# Substitutions in a minibinder against a RelE/ParE family toxin

The target is a type II toxin-antitoxin system RelE/ParE family toxin from Microbacterium.

Target sequence: MTKKWVRTRTTAETELQSAIAYYLDEGAADAALGLVDEFEAALDAIGSHPTIGSPRLEIELGIPGVRVFALRTYPYVIIYFDTPEFVDVRHVLHSSRDIPNRLAD

Starting binder sequence: MSKKETLERLKRTNDKELKEIKENADPDKEGYYWVKFEDEDGNIEYVLANFIQSLRIMIYNYVLRQLRKEEQ

Predicted structure:
Amino acid sequence: MTKKWVRTRTTAETELQSAIAYYLDEGAADAALGLVDEFEAALDAIGSHPTIGSPRLEIELGIPGVRVFALRTYPYVIIYFDTPEFVDVRHVLHSSRDIPNRLAD
Amino acid sequence: MSKKETLERLKRTNDKELKEIKENADPDKEGYYWVKFEDEDGNIEYVLANFIQSLRIMIYNYVLRQLRKEEQ
Repeated sequence: MTKKWVRTRTTAETELQSAIAYYLDEGAADAALGLVDEFEAALDAIGSHPTIGSPRLEIELGIPGVRVFALRTYPYVIIYFDTPEFVDVRHVLHSSRDIPNRLAD
Repeated sequence: MSKKETLERLKRTNDKELKEIKENADPDKEGYYWVKFEDEDGNIEYVLANFIQSLRIMIYNYVLRQLRKEEQ
């Protein structure tokens, strides 16, 4: 019932901006707009149900609290952490990317 | 959807969102950004927008610029 605050980190914001620029450069402005709409809906869903994303990367990489929410229409995933006080969105990555490599430190 | 149709949809959405921002904006609120908005007459305004709104404005500005280039 109560929505959790969702914070997007600068890295995630830059990554989404790059995805949108890609669609705009391809002449697909309506796809770019649809991506924004679906991303907004995804953040609303995550804020309402912070455990909605898959815990697969936590299991595979041992990174506590990491969750993955895949967009339905677009080949992008939201990488976020469900913390006690807020949701921390760290990345927006293309599904074909090597996600474990992008998160490894 | 044509570029003109996309621009008209974005203009309606942006006008509504900009009105809501001006009525409810809190400059101390985290997650708001100053964003350049250009209308169809070429007038430039800087508006305070959250991240999602900033993306819609970015798309609007891009489409508007592309339509102007096609008219030249």

Every structure and binding outcome below is a prediction from computer modelling, not a measurement.

## Helix 2 and supporting positions

In trial 1, binding after the binder substitutions Phe37Leu and Tyr62Phe is predicted to be better than that of the starting design. Position 37, in strand 1, has no stable target contact with either side chain. In helix 2, Phe62 still rests against target Leu24 but lacks the hydroxyl that hydrogen-bonded to its backbone. These contacts do not explain the gain. The variant becomes the current lead.

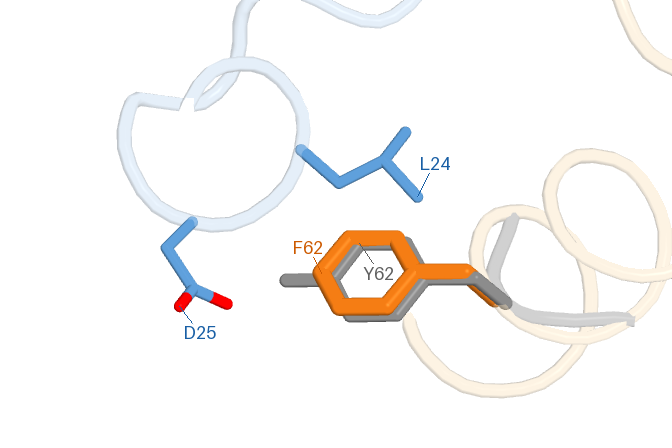
Tyr62Phe beside target Leu24 and Asp25, with the old side chain gray, the new one orange and target residues blue. These views use one predicted model apiece and draw its polar contacts as dashes; the text goes by what most predictions agree on, which may be fewer bonds.

In trial 2, Ile52Tyr and Leu55Ile are expected to weaken binding. Both lie in helix 2. Tyr52 keeps the contacts with target Phe39 and Glu40, while Ile55 adds target Ile20 to Leu16 and Val36. However, binder Met1 and Thr6 lose hydrogen bonds to target Asp30, and binder Arg56 leaves target Val36, so the new shapes may shift how the binder sits. Neither is kept.

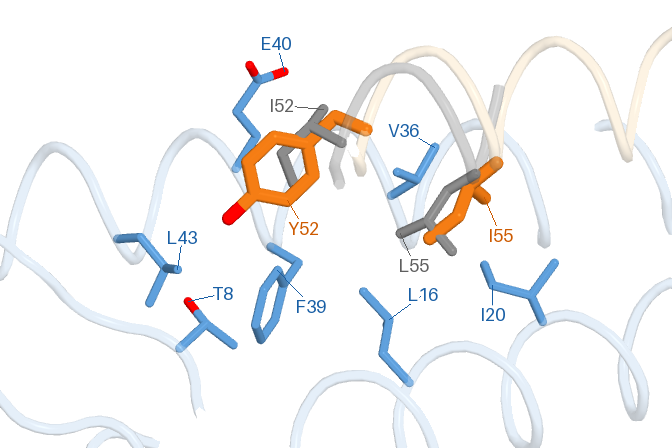
Ile52Tyr and Leu55Ile among target Leu16, Ile20, Val36, Phe39 and Glu40.

For Arg56Lys and Phe62Leu, in trial 3, the predicted change in binding is a decrease. Binder Arg56 lies along target Leu33 and Val36 and forms salt bridges with Asp37 and Glu40. Lysine keeps only Val36 and Glu40, plausibly because its single amine spans less than arginine's guanidinium group. Leu62 still meets target Leu24, but both hydrogen bonds to target Asp30 disappear. The current lead stands.

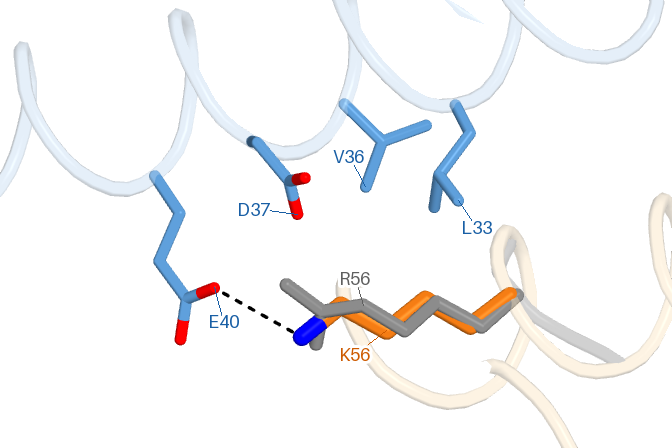
Arg56Lys with target Leu33, Val36, Asp37 and Glu40.

For the trial 4 binder, carrying Ile52Tyr and Arg56Tyr, modelled association is disfavored relative to the current lead. Both positions keep their partners, but the salt bridges to target Asp37 and Glu40 become hydrogen bonds, and binder Ile59 loses target Leu33. A neutral hydroxyl probably complements two acids less well than a positive charge, although Tyr52 may also contribute. The pair is dropped.

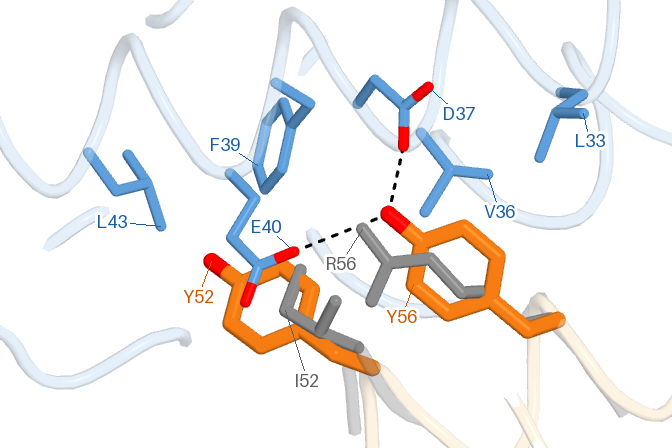
Arg56Tyr and Ile52Tyr near target Leu33, Val36, Asp37, Phe39 and Glu40.

With Phe51Asp and Arg56His installed in trial 5, the design is predicted to be a far inferior binder. It cannot be placed reliably on the target, so its contacts are unknown. Binder Phe51, in helix 2, had covered target Glu13, Leu16 and Gln17. Aspartate could repel Glu13, while the shorter, mostly neutral histidine is unlikely to replace arginine's salt bridges. Both are discarded.

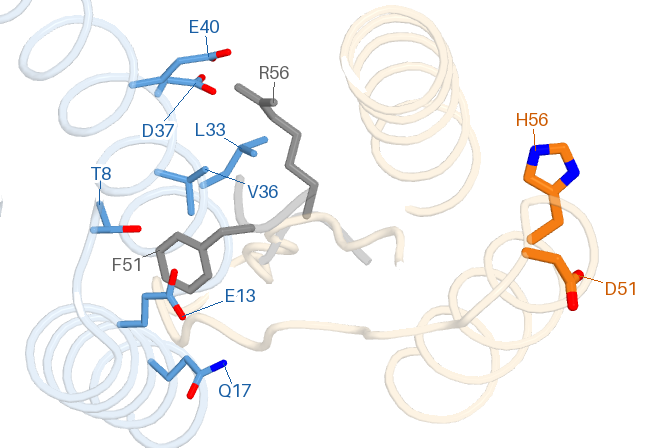
Phe51Asp and Arg56His, overlaid on the earlier design's pose, near target Glu13, Gln17, Asp37 and Glu40.

In trial 6, predicted binding after Asp28Leu and Phe62Tyr is about on par with that of the current lead. Binder loop position 28 makes no lasting target contact either way. Tyr62 regains the hydrogen bond to the backbone of target Leu24, a reminder that an extra bond need not improve a design. The current lead is retained.

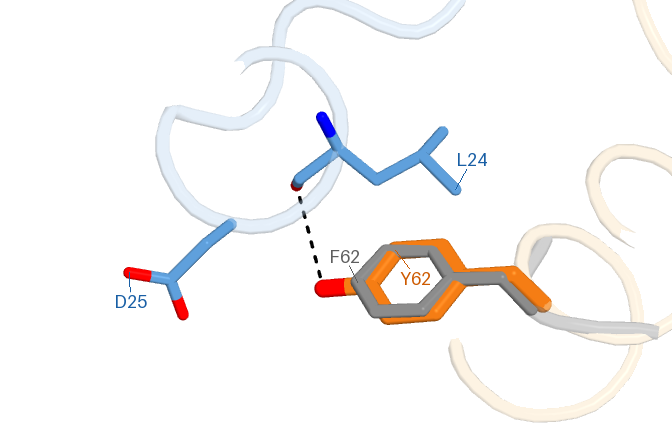
Phe62Tyr beside target Leu24 and Asp25.

In trial 7, Ile59Phe and Phe62Leu are expected to weaken binding greatly. Ile59, in helix 2, fits among target Ile20, Leu24, Ala32 and Leu33; phenylalanine loses Ile20, while Leu62 keeps Leu24. Hydrogen bonds to target Asp30 and Glu13 vanish, although binder Arg9 gains a salt bridge to Asp30 and binder Phe51 reaches target Thr8 and Phe39. Such scattered changes suggest that the binder shifts, perhaps to accommodate the new ring. Neither substitution is kept.

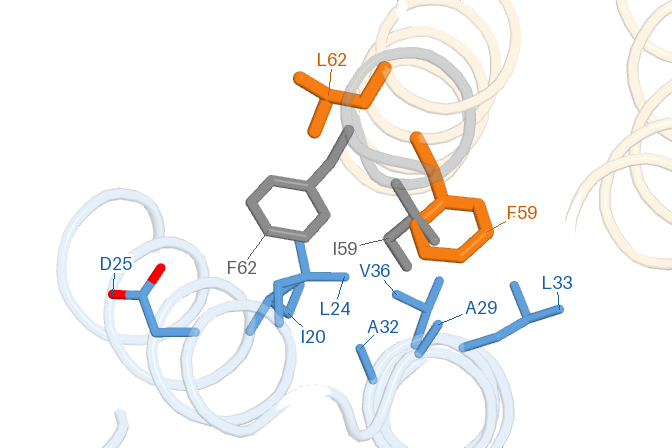
Ile59Phe and Phe62Leu among target Ile20, Leu24, Ala32 and Leu33.

## Helices 1 and 2 along the target's helical face

For Thr6Arg and Phe62Tyr, in trial 8, the computed change in binding is an increase. In helix 1, Arg6 only grazes target Asp30, to which threonine had hydrogen-bonded. Tyr62 bonds to the backbone of target Leu24 and also reaches Ala29. Binder Leu10 gains target Ala29 too, and binder Leu55 gains target Gln17.

This added packing may outweigh the loss of hydrogen bonds from binder Met1 and Tyr33, and the new approach of binder Glu17 to the like-charged target Asp37. Phe62Tyr brought no gain in trial 6, which hints at a role for Arg6, but its own contacts offer no explanation. Both substitutions enter the current lead.

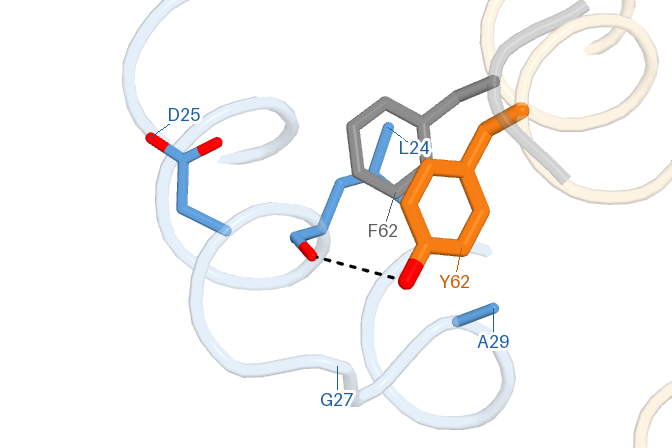
Phe62Tyr with target Leu24, Asp25, Gly27 and Ala29.

For the trial 9 binder, carrying Ile52Ser and Arg56Tyr, predicted association is strongly disfavored. The small, polar Ser52 gives up target Phe39 and only brushes Val36 and Glu40. Tyr56 again trades the salt bridges for hydrogen bonds. Losing both nonpolar surface and charge probably outweighs the added contacts, including binder Glu30 against target Trp5. The current lead stands.

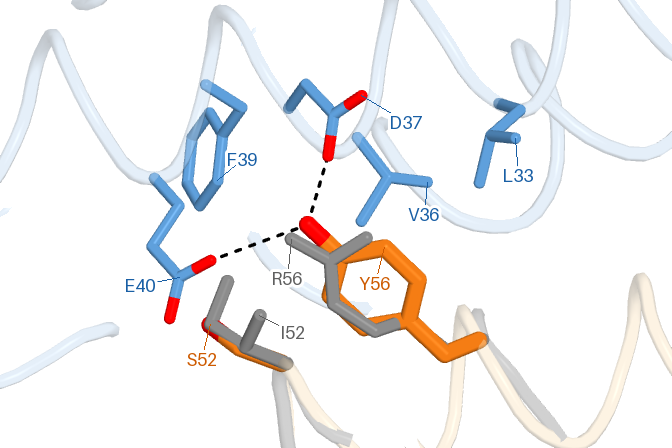
Arg56Tyr and Ile52Ser near target Val36, Asp37, Phe39 and Glu40.

With Leu10Gln and Ile59Pro installed in trial 10, the design is predicted to be a much poorer binder. In helix 1, Leu10 had leaned on target Ala29 and Asp30, whereas glutamine only skims Asp30 and Leu33. Pro59 loses target Ile20 and Ala32 and, lacking a backbone amide hydrogen, may distort helix 2. The pair is dropped.

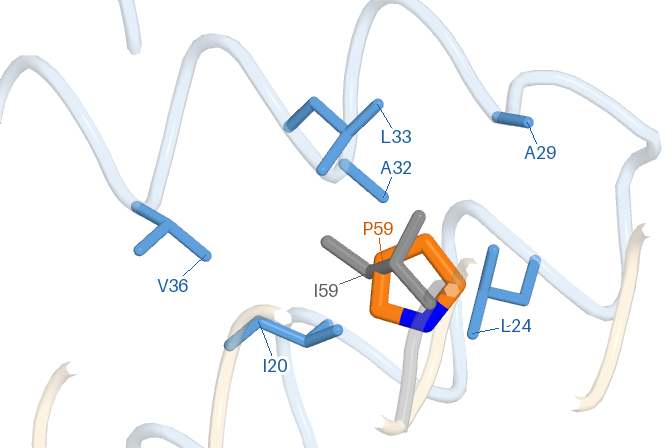
Ile59Pro among target Ile20, Leu24, Ala32 and Leu33.

In trial 11, modelled binding after Phe51Lys and Tyr62Thr is worse than that of the current lead. Lys51 touches target Glu13 and hydrogen-bonds to target Gln17, but loses Leu16. Thr62 still meets target Leu24, without the backbone bond or the Ala29 contact, and binder Met58 leaves target Ala21. The new polar bond seems a poor exchange for two aromatic surfaces, and neither substitution is kept.

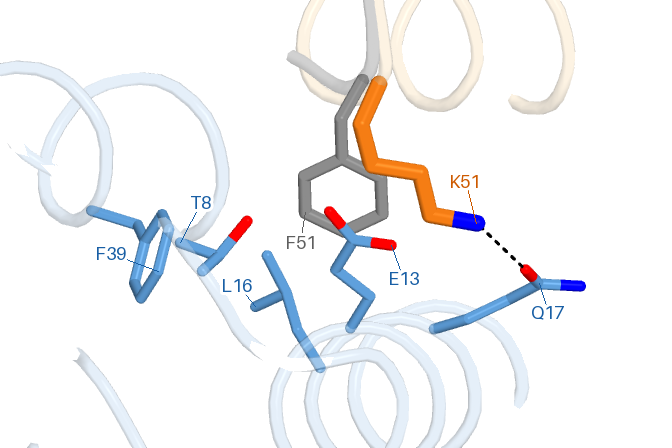
Phe51Lys beside target Glu13, Leu16 and Gln17.

In trial 12, Ile52Thr and Ile59Leu are expected to weaken binding. Thr52 retains target Phe39 and Glu40 and adds a hydrogen bond to the latter. Leu59 loses target Ile20, and binder Leu55 and Met58 also shed contacts. Leucine and isoleucine differ only in branching, so shape may matter at position 59, though the two effects cannot be separated. The current lead is unchanged.

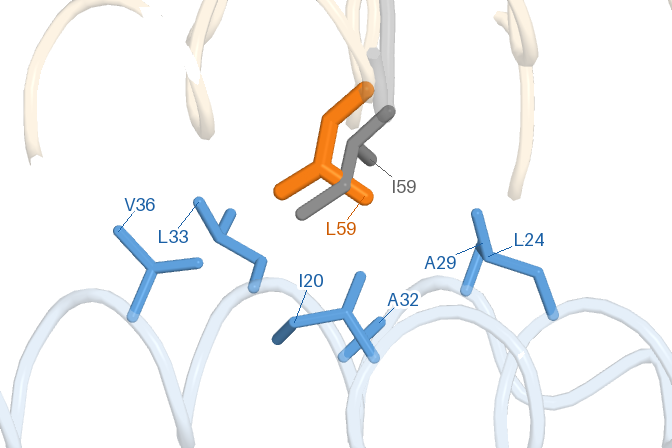
Ile59Leu among target Ile20, Leu24, Ala32 and Leu33.

For Phe51Tyr and Arg56Tyr, in trial 13, the prediction is a decrease in binding. Tyr51 hydrogen-bonds to the backbone of target Glu13 but no longer lies against target Leu16 and Gln17. Tyr56 touches more target residues than arginine, yet forms no salt bridges. Either loss could account for the result, and both substitutions are discarded.

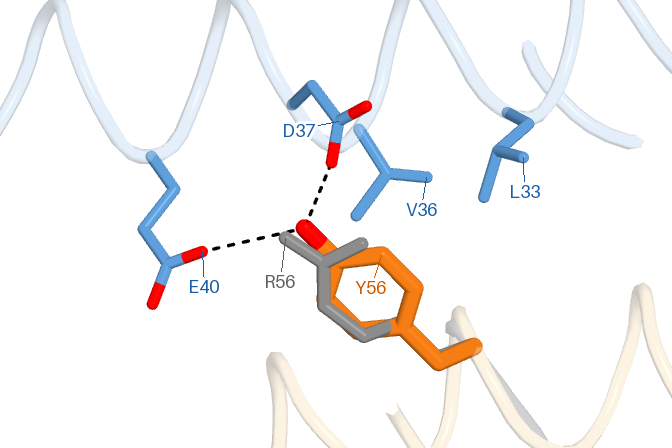
Arg56Tyr with target Leu33, Val36, Asp37 and Glu40.

## Around target Leu33 and Asp37, and along helix 2

For the trial 14 binder, carrying Asn14Gln and Glu17Gln in helix 1, modelled association is favored over the current lead. The longer Gln14 settles against target Leu33, which asparagine hardly reached. Binder Gln17 only brushes target Leu33 and Asp37, but no longer puts a negative charge beside that aspartate. Better packing, reduced repulsion or both may be responsible, even though binder Met58 loses target Leu24. This variant becomes the current lead.

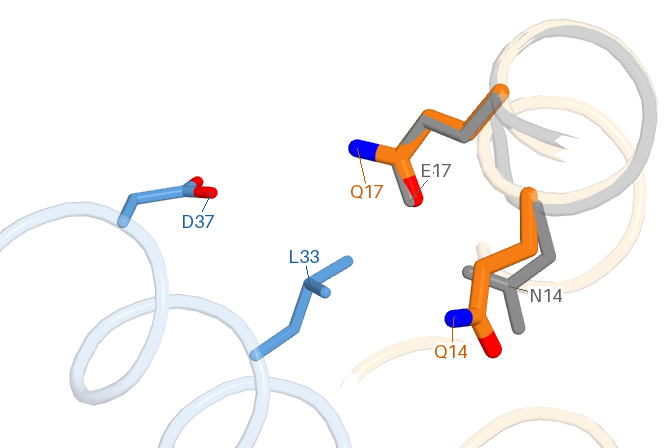
Glu17Gln and Asn14Gln beside target Leu33 and Asp37.

With Gln17Lys and Ile52Trp installed in trial 15, the design is predicted to be a far inferior binder. Despite its positive charge, Lys17 forms no stable target contact. Trp52 adds target Leu16 and Leu43 to Phe39 and Glu40, while binder Met58 loses target Ala21. The bulky indole may unsettle helix 2, but the contacts do not explain so large a drop. Neither substitution is kept.

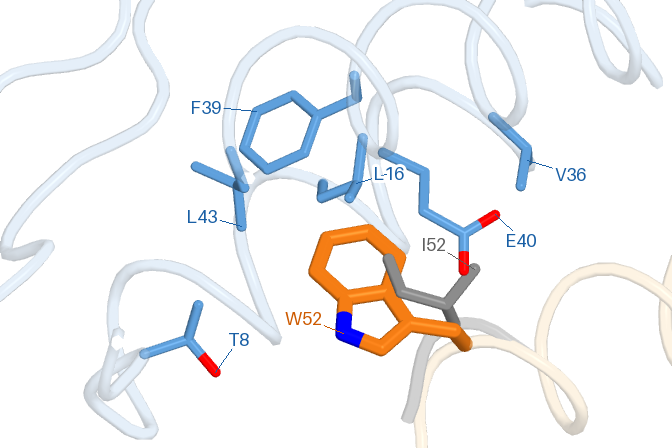
Ile52Trp among target Leu16, Phe39, Glu40 and Leu43.

In trial 16, computed binding after Gln17Phe and Arg56Tyr is worse than that of the current lead. Phe17 finds no lasting partner on the target, and Tyr56 once more replaces the salt bridges to target Asp37 and Glu40 with hydrogen bonds. Binder Met58 regains target Leu24, apparently without offsetting the lost charge. The current lead stands.

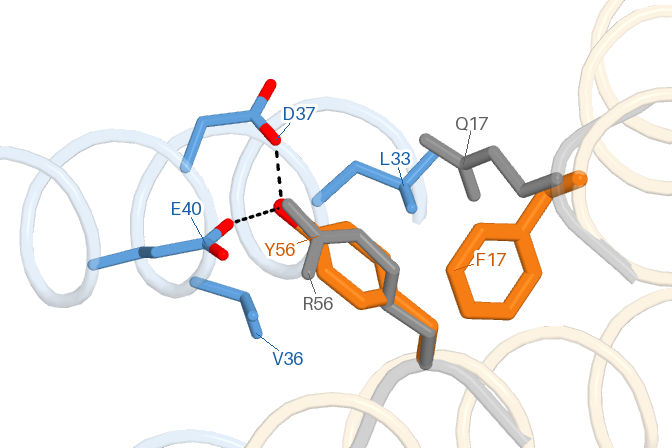
Arg56Tyr and Gln17Phe near target Leu33, Val36, Asp37 and Glu40.

In trial 17, Phe51Arg and Leu55Ala are expected to weaken binding. Arg51 keeps target Glu13 and hydrogen-bonds through its backbone to target Gln17, but loses Leu16. Leu55 had sat against target Leu16, Gln17 and Val36, whereas alanine makes only glancing contacts. Binder Met58 also loses target Ile20, and binder Tyr62 its hydrogen bond. Thinner hydrophobic packing is the likely cause, and the pair is dropped.

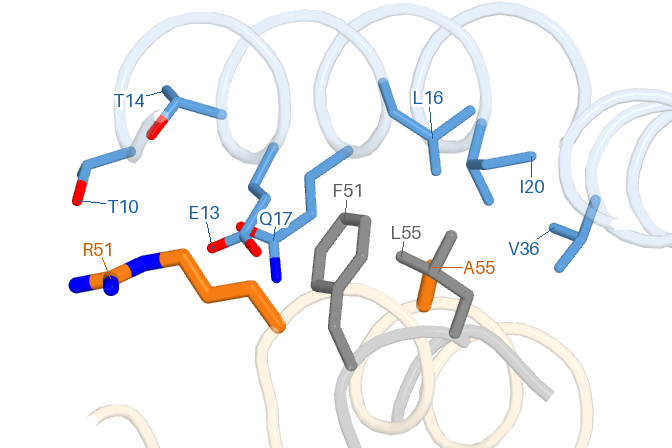
Phe51Arg and Leu55Ala among target Glu13, Leu16, Gln17, Ile20 and Val36.

For Arg56Glu and Ile59Met, in trial 18, the predicted change in binding is a large decrease. No reliable bound arrangement emerges, so any explanation rests on the earlier contacts. Glu56 would probably repel target Asp37 and Glu40, and flexible methionine may fit the nonpolar patch around target Ile20 less well than isoleucine. Both are discarded.

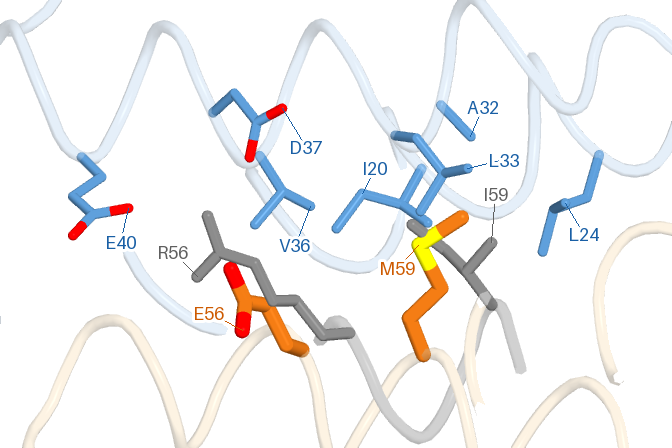
Ile59Met and Arg56Glu with target Ile20, Leu24, Leu33, Asp37 and Glu40.

For the trial 19 binder, carrying Thr13Leu and Gln17Ile in helix 1, modelled association is roughly on par with the current lead. Leu13 turns a faint contact with target Leu33 into a full one, while Ile17 has no stable partner. Binder Leu10, Leu55 and Met58 lose target Ala29, Gln17 and Ala21, respectively, which may cancel the gain. The current lead is retained.

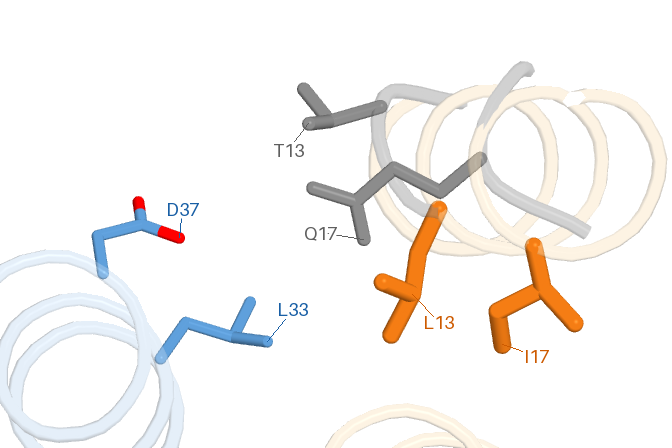
Thr13Leu and Gln17Ile beside target Leu33 and Asp37.

## The interface as a whole

The best design comes from trial 14. It carries Thr6Arg, Asn14Gln, Glu17Gln and Phe37Leu, with position 62 back at tyrosine. It is predicted to bind far better than the starting design, and its interface is modelled with confidence.

Final binder sequence: MSKKERLERLKRTQDKQLKEIKENADPDKEGYYWVKLEDEDGNIEYVLANFIQSLRIMIYNYVLRQLRKEEQ

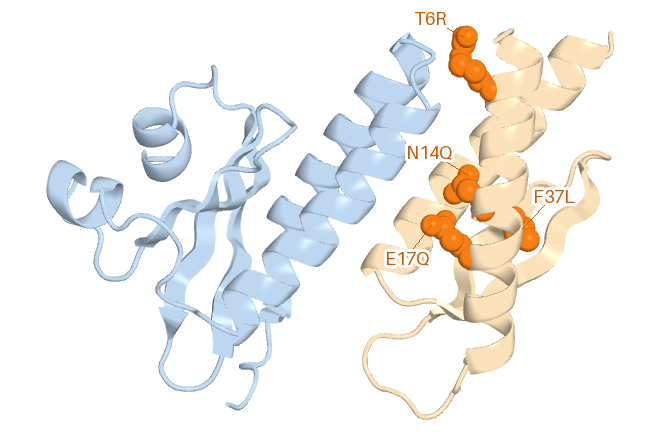
The final complex, with the target pale blue, the binder pale orange and side chains that differ from the start as orange spheres.

The predictions favor a largely hydrophobic face on binder helix 2, although paired substitutions make each individual preference an inference. Phe51 supplies a nonpolar ring for target Glu13, Leu16 and Gln17. Medium-sized aliphatic side chains suit the neighboring sites: Ile52 against target Phe39 and Glu40, Leu55 against target Leu16, Gln17 and Val36, and Ile59 among target Ile20, Leu24, Ala32 and Leu33. Met58, never varied, covers target Ile20 and Ala21. Position 56 favors arginine, which pairs with both target Asp37 and Glu40, and position 62 favors tyrosine or phenylalanine over target Leu24.

On helix 1, the favored arrangement places Leu10 against target Ala29 and Asp30, Gln14 against target Leu33, and a neutral residue 17 near target Asp37. The predictions argue against acids facing target Asp37 and Glu40, polar or charged replacements at 51, aromatic or small polar residues at 52, shrinking 55 or 62, and replacing Arg56 or Ile59. Extra hydrogen bonds or contacts do not by themselves mean stronger predicted binding.